An aspartate on one of the target's helices lies at the heart of this site, with other acidic residues close by, a nonpolar patch to one side and a cysteine-bearing loop to the other. The target is a DUF5830 family protein from Halocatena, possibly a single domain of it, and the binder is a 92-residue minibinder. However plausible they seem, all structures and binding effects here are computed, not measured.

Target sequence: MTDDPVELGVQLLERLEHAELSLAETIDRLETITTHPATTREILETAQTRGIIERDGDTVTPTEGQFLRFQSEVVTKDGEFTCRRCGATLSTGHFMRLPAGDHGPFGSTCIRKVTGRE

Starting binder sequence: MQELLEEIKELKKKIETANEKEMKRYVRQIMSKLDQLRKLAALSAGTQKGRMAVRLFRQSTLELDILFNEPKSTILKALADIIRRTDDSINN

Predicted complex (target, then binder):
């Protein structure tokens, strides 16, 4: 687990599979990493500066297409977890392996929603 | 919470005919009321509904802050969605 939420956030945005998202949808995904508004703004600004996303008003477009390979870059662990997106109790946690560290846990449905994977 | 939602609706209506300076003032007032909603929802944060409401109101406030300098049409579109989601949160 890394303690660099800005890099985790940028790496999450880099791996989104959505053709586009609303700003609200983008914020919702970043809040699985951080609930601090200043950090969320920094993630968005950094990702825009690096060309990882484009923002036009309330529309966010991921530009990189470096999608997660679910068989190798999503790790599952058995245990007792709380989903970072919805707060549900889980017996199996799904974690994204990002360069800055693992991000999770999520339920199987929530990790697909976050990443845009059907 | 219903009173705050009605105040937000009234402020959005005022934005529809506002000049830029007035619109920004109304947006700041809406953000303040969303923060009040977040604090009220936090009293129920022991419940799933309360936790999701806290998230909604925090995210909505941040969204409006990021959109603050966008055109009126963009802000009104975001506000319509925020109002709909807030209504669902309070009355569902």
């Amino acid at each position: 687990m890394t303690d660099d939420p800005v890099e985790l956030g940028v790496q999450l945005l880099e791996r989104l599979e959505h053709a586009e998202l609303s700003l609200a949808e983008t914020i919702d995904r970043l809040e699985t990493i951080t609930t601090h508004p200043a950090t969320t703004r920094e993630i968005l600004e950094t990702a825009q500066t690096r060309g990882i996303i484009e923002r036009d008003g309330d529309t966010v477009t991921p530009t990189e297409g470096q999608f997660l390979r679910f068989q190798s870059e999503v790790v599952t662990k058995d245990g007792e977890f709380t989903c970072r997106r919805c707060g549900a109790t889980l017996s199996t946690g799904h974690f994204m392996r990002l360069p800055a560290g693992d991000h999770g846990p999520f339920g199987s449905t929530c990790i697909r929603k976050v990443t845009g994977r059907e | 919470m219903q009173e705050l939602l009605e105040e937000i609706k009234e402020l959005k209506k005022k934005i529809e005919t506002a000049n830029e300076k007035e619109m920004k003032r109304y947006v700041r007032q809406i953000m303040s009321k969303l923060d009040q909603l977040r604090k009220l929802a936090a009293l129920s944060a022991g419940t799933q509904k309360g936790r999701m409401a806290v998230r909604l109101f925090r995210q909505s406030t941040l969204e409006l802050d990021i959109l603050f300098n966008e055109p009126k049409s963009t802000i009104l579109k975001a506000l319509a969605d925020i109002i709909r989601r807030t209504d669902d949160s309070i009355n569902n």

The binder meets the target mainly through its third helix. Each variant carries a mutation in the binder and is compared with the baseline, the best design so far.

What happens with Leu67→Met, at a third-helix position that rests against the target's Leu23 and Asp58? The variant is predicted to bind far worse. Methionine reaches the same partners, but the binder's Thr74 loses touch with the target's Asp58. Leucine's compact, branched shape probably fits here better than a flexible, unbranched chain.

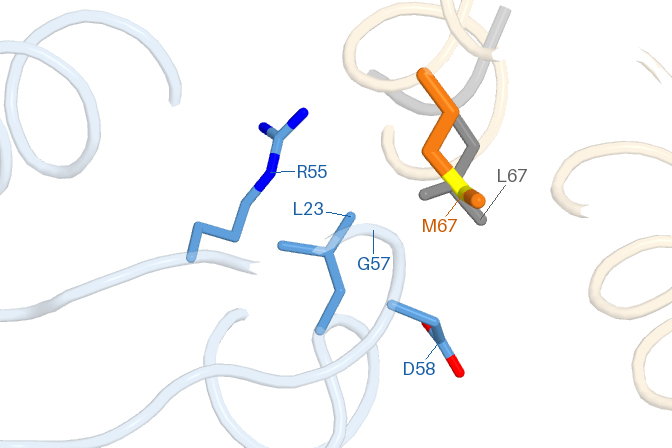
Leu67→Met near the target's Leu23 and Asp58, with the old side chain in gray, the new one in orange and target residues in blue. Only one of the repeated predictions is pictured each time, with dashes for its possible hydrogen bonds; the text follows the consensus of the predictions, so the two can differ.

The binder's Gln59 lies against the target's Ile27, Asp28 and Glu31, hydrogen bonding to both acids, so what does Gln59→Glu do? Predicted binding stays about the same. Glutamate keeps the packing but trades the hydrogen bonds for like-charge neighbors. A new salt bridge from the binder's Lys77 to the target's Asp58 may offset that, or the bonds may be worth little.

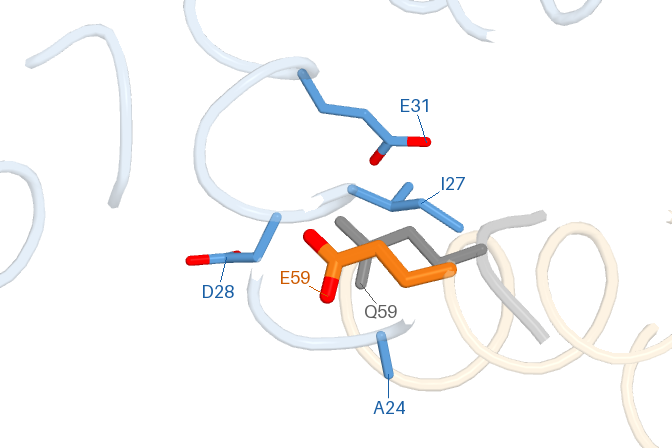
Gln59→Glu beside the target's Ile27, Asp28 and Glu31.

How does Leu67→Trp fare, again replacing the leucine that touches the target's Leu23 and Asp58? It badly underperforms in silico. The model cannot settle on a reliable arrangement of the complex, so there are no new contacts to interpret. Together with methionine, this suggests a space that demands a particular shape, beyond mere hydrophobicity.

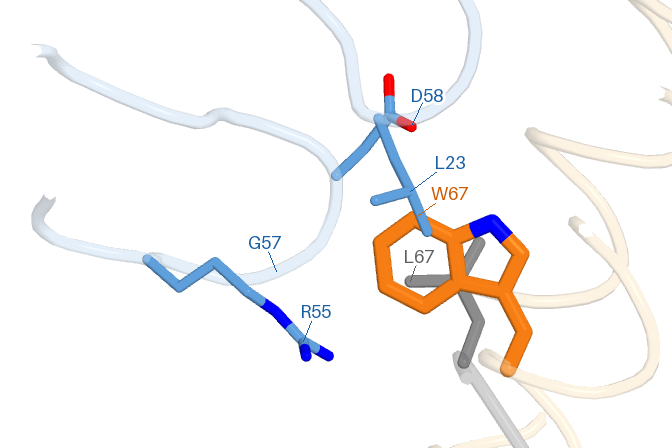
Leu67→Trp with the target's Leu23, Gly57 and Asp58.

What about Glu63→Ala, where the binder's glutamate presses against the target's Leu23 and Ala24? This mutation is expected to help, and it joins the baseline. Alanine keeps both contacts, while farther along the helix the binder's Gln48, Arg51 and Met52 engage the target's loop at Arg85 and Cys86. A small, uncharged side chain plausibly lets the helix settle more closely against this nonpolar patch.

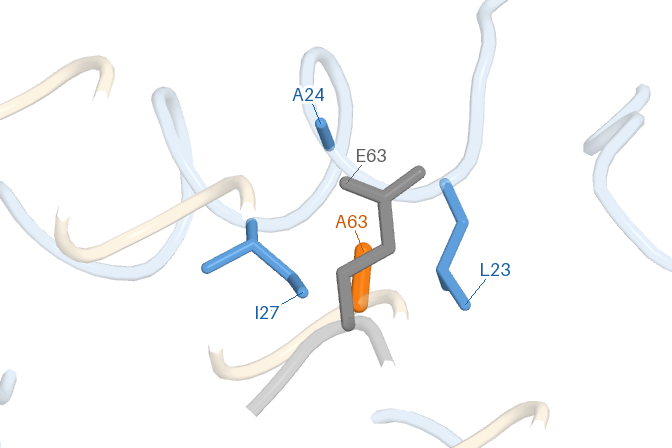
Glu63→Ala facing the target's Leu23, Ala24 and Ile27.

The binder's Arg51 now hydrogen bonds to the backbone of the target's Cys86 and leans on its Gly87; how does Arg51→Met compare? It is predicted to weaken binding. Methionine only grazes the target's Cys86. It offers length but no hydrogen-bond donor, which may explain the loss.

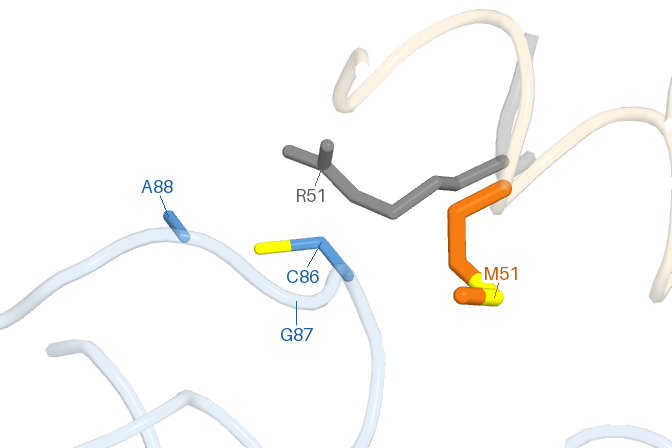
Arg51→Met by the target's Cys86, Gly87 and Ala88.

And Arg51→Gln, replacing that same link to the target's Cys86 and Gly87? By the model, this variant is much less likely to bind. Glutamine still meets the target's Gly87 but makes no backbone hydrogen bond. The position seems to need both reach and a donor, though the contacts do not explain why glutamine trails methionine.

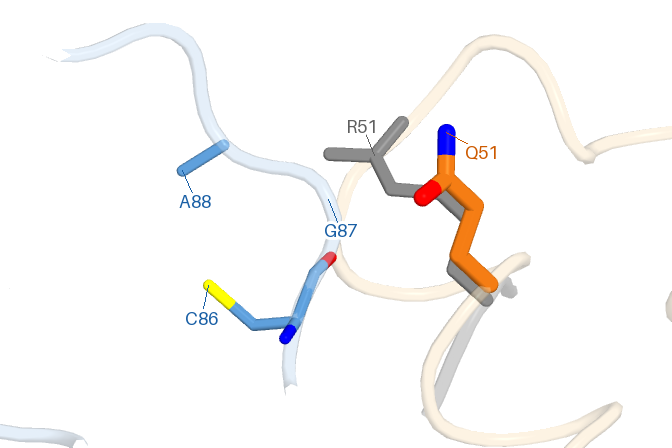
Arg51→Gln by the target's Cys86, Gly87 and Ala88.

What follows from Arg55→Asp, given that the binder's arginine forms a salt bridge with the target's Asp28, packs against its Arg85 and hydrogen bonds to the backbone of both? The mutation is expected to hurt. Aspartate merely brushes the target's Glu31 and Arg85. Short and negative, it appears unable to connect the target's acidic helix with the neighboring loop.

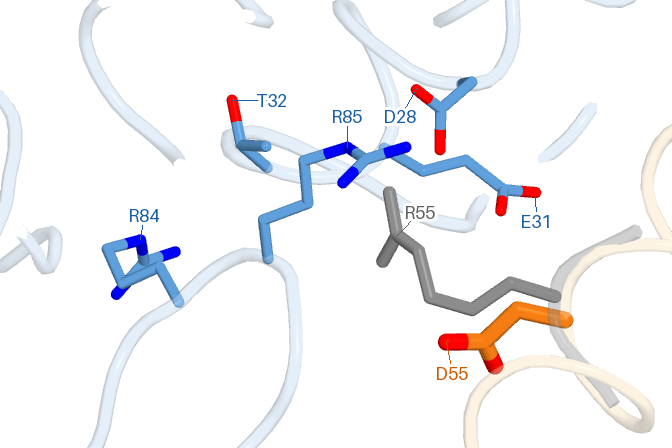
Arg55→Asp among the target's Asp28, Glu31 and Arg85.

How does Arg55→Lys behave in that same spot between the target's Asp28 and Arg85? It is predicted to bind worse. Lysine retains the positive charge yet loses the salt bridge and backbone bonds, making only glancing contact with the target's Arg85. What matters is probably arginine's broad guanidinium group, which can donate hydrogen bonds in several directions at once.

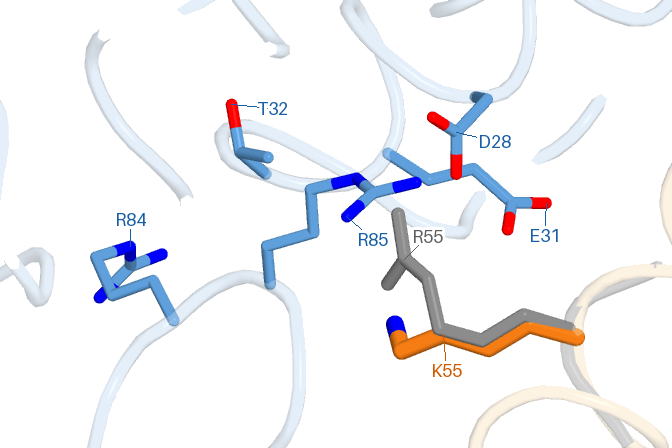
Arg55→Lys among the target's Asp28, Glu31 and Arg85.

Does Ser60→Val matter, when the binder's serine has no consistent contact with the target? The variant outperforms the baseline in silico and replaces it, so Ala63 and Val60 are both carried forward. Valine just skims the target's Ala24, and the binder's Gln59 loses its hydrogen bond to the target's Glu31. A little extra nonpolar cover may be useful, but the contacts alone hardly explain the gain.

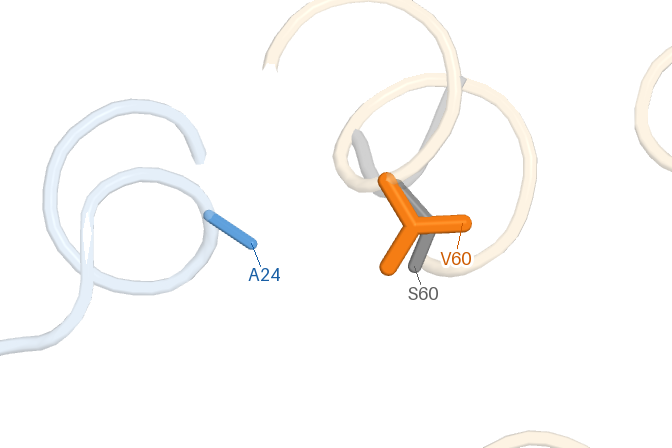
Ser60→Val next to the target's Ala24.

What comes of Arg58→Lys, where the binder's arginine lies along the target's Glu31 and forms a salt bridge with it? The model makes this variant less likely to bind. Lysine has only fleeting contact with the target's Glu31 and Thr35, and the bridge is gone. As at binder position 55, arginine's reach and geometry seem to count as well as its charge.

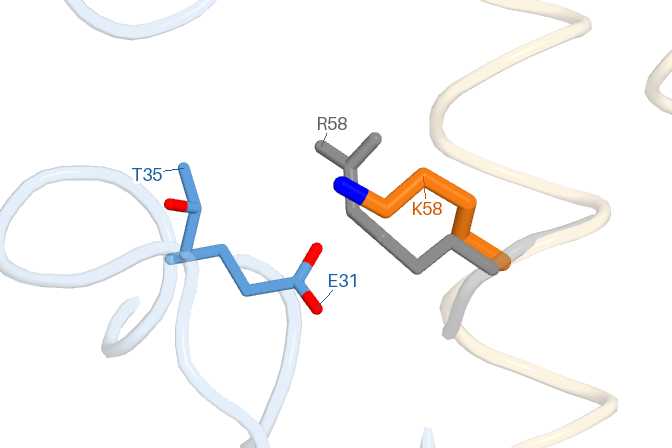
Arg58→Lys near the target's Glu31 and Thr35.

The binder's Asp87 sits on the fourth helix with no lasting target contact, so what is the effect of Asp87→Glu? Binding is predicted to be essentially unchanged, and the baseline stays. Glutamate also makes no lasting contact, so this swap between acids presumably leaves the interface alone.

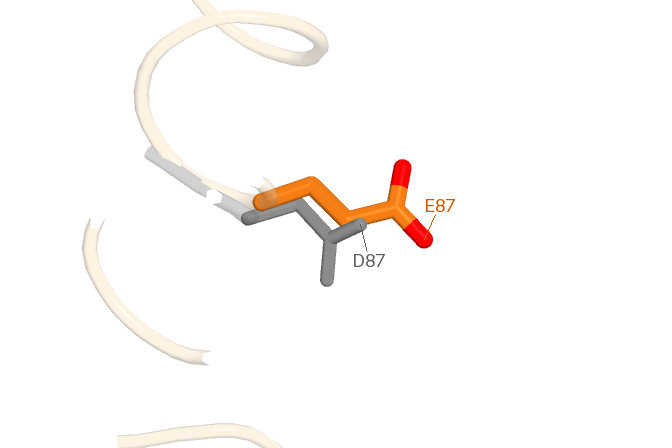
Asp87→Glu, with no target residue close enough to be drawn.

Where does Leu62→Gln lead, at a binder position nestled against the target's Ile27, Pro37 and Thr40? The variant underperforms in silico. Glutamine still touches the target's Ile27 and Pro37 but lets go of its Thr40, and the binder's Arg58 stops packing against the target's Glu31. A polar amide is likely a poor match for this largely nonpolar surface.

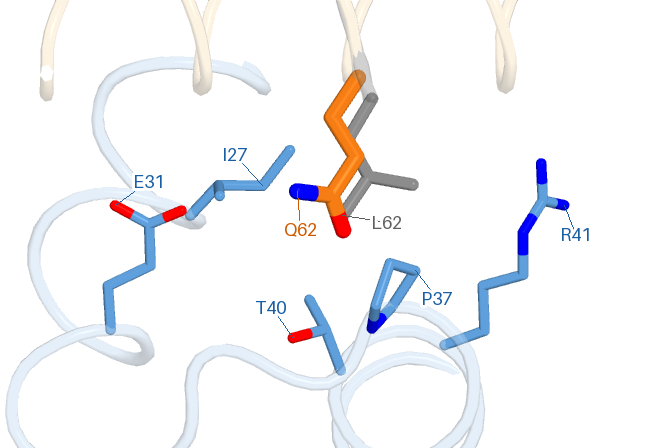
Leu62→Gln with the target's Ile27, Pro37 and Thr40.

What does Arg55→Glu make of the binder's connection to the target's Asp28 and Arg85? It is predicted to weaken binding sharply. The salt bridge and backbone bonds vanish, and glutamate sits close to the negative charge of the target's Asp28. Every replacement tried here loses arginine's network, and glutamate probably adds a repulsion that the shorter aspartate escapes.

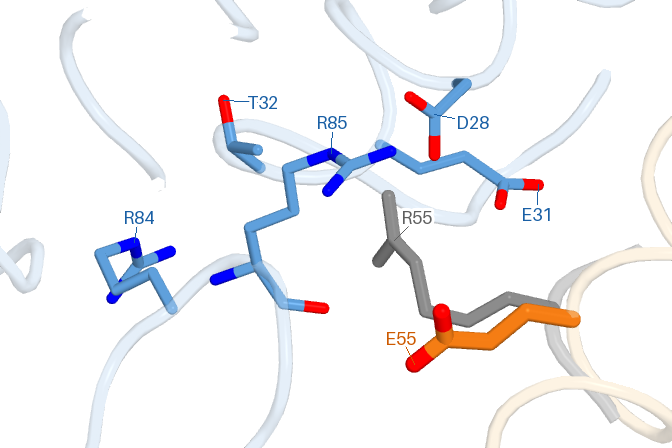
Arg55→Glu among the target's Asp28, Glu31 and Arg85.

How does Gln59→Glu play out on the present baseline, where the binder's glutamine touches the target's Ile27 and Asp28 and hydrogen bonds to the latter? It is expected neither to help nor to hurt. Glutamate packs against the target's Ala24, Ile27 and Asp28, despite the negative charges nearby. No new salt bridge appears elsewhere this time, which suggests that glutamine's hydrogen bond is dispensable.

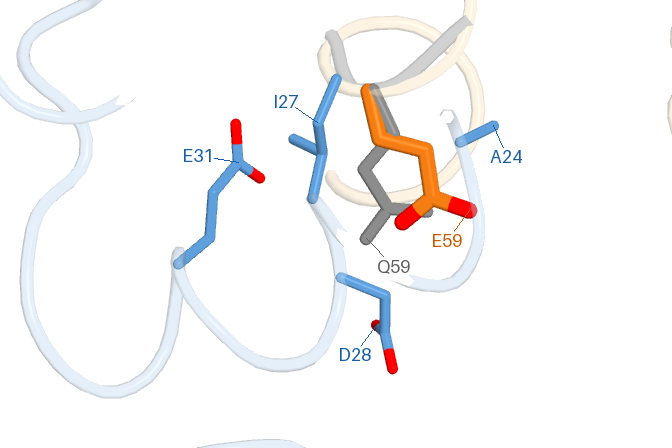
Gln59→Glu beside the target's Ala24, Ile27, Asp28 and Glu31.

What should we expect from Ile66→Tyr, where the binder's isoleucine contacts the target's Leu23 and Arg41? Worse binding is predicted. Tyrosine keeps both partners, but the binder's Arg58 no longer lies along the target's Glu31. The larger ring may nudge the helix out of position without adding a useful contact.

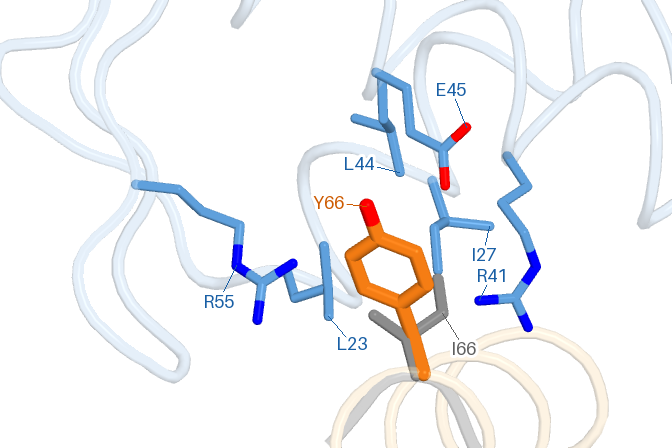
Ile66→Tyr near the target's Leu23, Arg41 and Leu44.

And what of Gln59→Pro, again replacing the binder residue that meets the target's Ile27 and Asp28? It performs about as well as the baseline in silico and is not kept. Proline touches the target's Ala24, Ile27, Asp28 and Glu31, while the binder's Val60 settles against the target's Ala24. Proline usually strains a helix, so the added packing may be covering that cost.

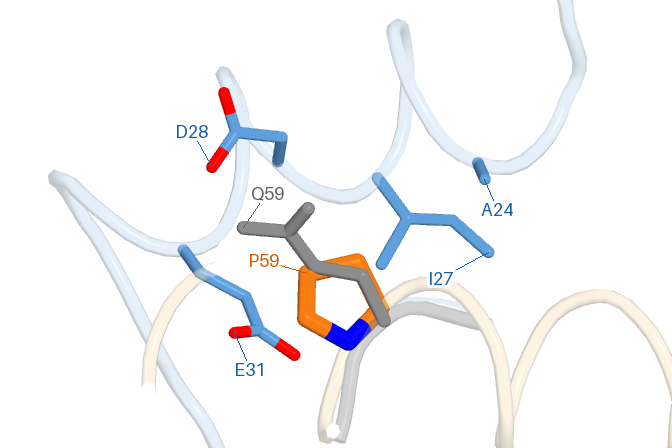
Gln59→Pro beside the target's Ala24, Ile27, Asp28 and Glu31.

How does the binder respond to Ala63→Val, where alanine sits against the target's Leu23 and Ala24? This mutation is expected to hurt greatly. Valine touches the same residues, but the binder's Arg58 and Ala78 lose their packing against the target's Glu31 and Asp58, respectively. Since alanine also beats glutamate here, space is probably tight, and a side chain that branches next to the backbone may prop the helix away.

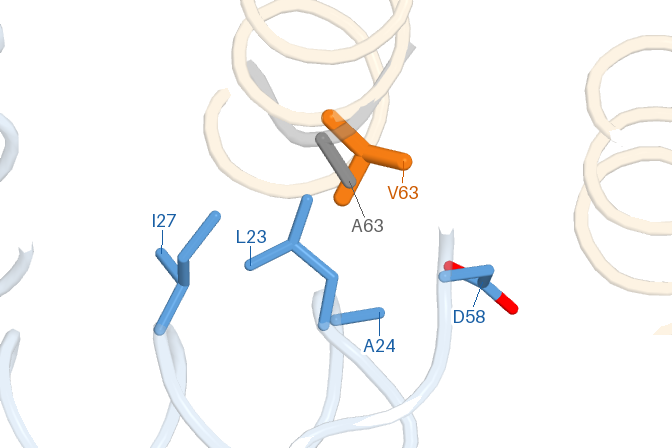
Ala63→Val facing the target's Leu23, Ala24 and Ile27.

What does Gln59→Arg bring to the position where the binder's glutamine touches the target's Ile27 and hydrogen bonds to its Asp28? By the model, the variant is far less likely to bind. Arginine does form a salt bridge with the target's Asp28, and the binder's Arg85 gains one with the target's Glu25. However, the binder's Arg51 releases the target's Cys86 and Gly87, and its Arg58 stops packing against the target's Glu31. With glutamate and proline tolerated, the likely trouble is a long, positive side chain crowding the binder's existing arginines.

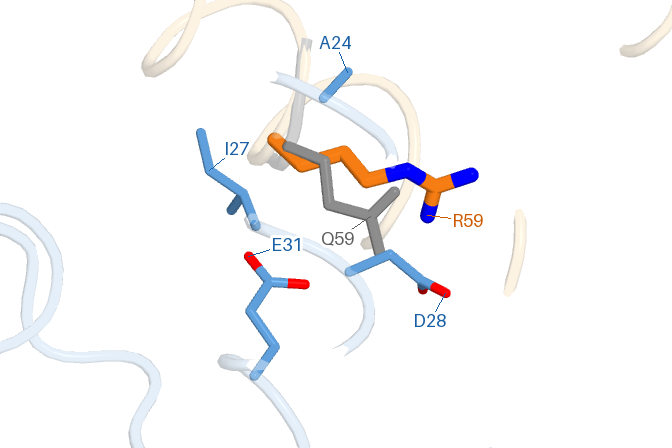
Gln59→Arg beside the target's Ile27, Asp28 and Glu31.

The best design overall combines Glu63→Ala and Ser60→Val. It is predicted to bind far better than the starting design, and its interface is modelled with confidence.

Final binder sequence: MQELLEEIKELKKKIETANEKEMKRYVRQIMSKLDQLRKLAALSAGTQKGRMAVRLFRQVTLALDILFNEPKSTILKALADIIRRTDDSINN

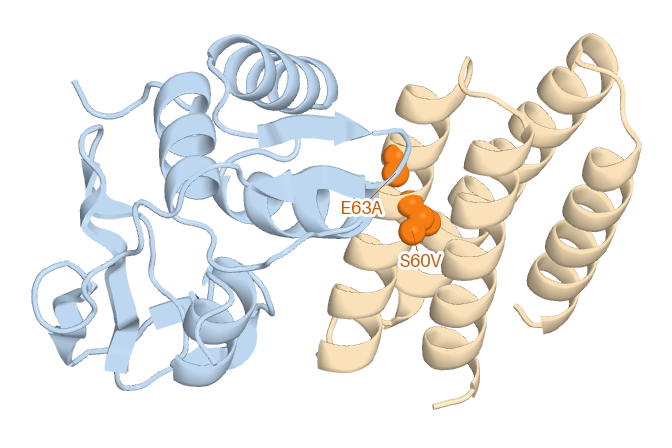
The final complex, with the target in pale blue, the binder in pale orange and the side chains at binder positions 60 and 63 as orange spheres.

For this target, the predictions favor a helix with well-placed arginines followed by a closely fitted nonpolar face. The binder's Arg51 reaches the backbone of the target's Cys86, its Arg55 links the target's Asp28 and Arg85, and its Arg58 pairs with the target's Glu31. On the nonpolar face, the binder's Leu62, Ile66 and Leu67 suit the surface around the target's Leu23 and Ile27, with a small alanine at position 63 and valine at 60. The binder's Asp65 and Glu70 form salt bridges with the target's Arg41 and Arg55, respectively, though their contribution is untested.

The predictions argue against replacing any of those binder arginines, even with lysine at 55 or 58, and especially with glutamine at 51 or glutamate at 55. They also disfavor a polar residue at binder position 62, anything larger than alanine at 63, aromatic rings at 66 or 67, and methionine at 67. Binder position 59 accepts glutamine, glutamate or proline, but arginine is best avoided there, even though it faces an acid.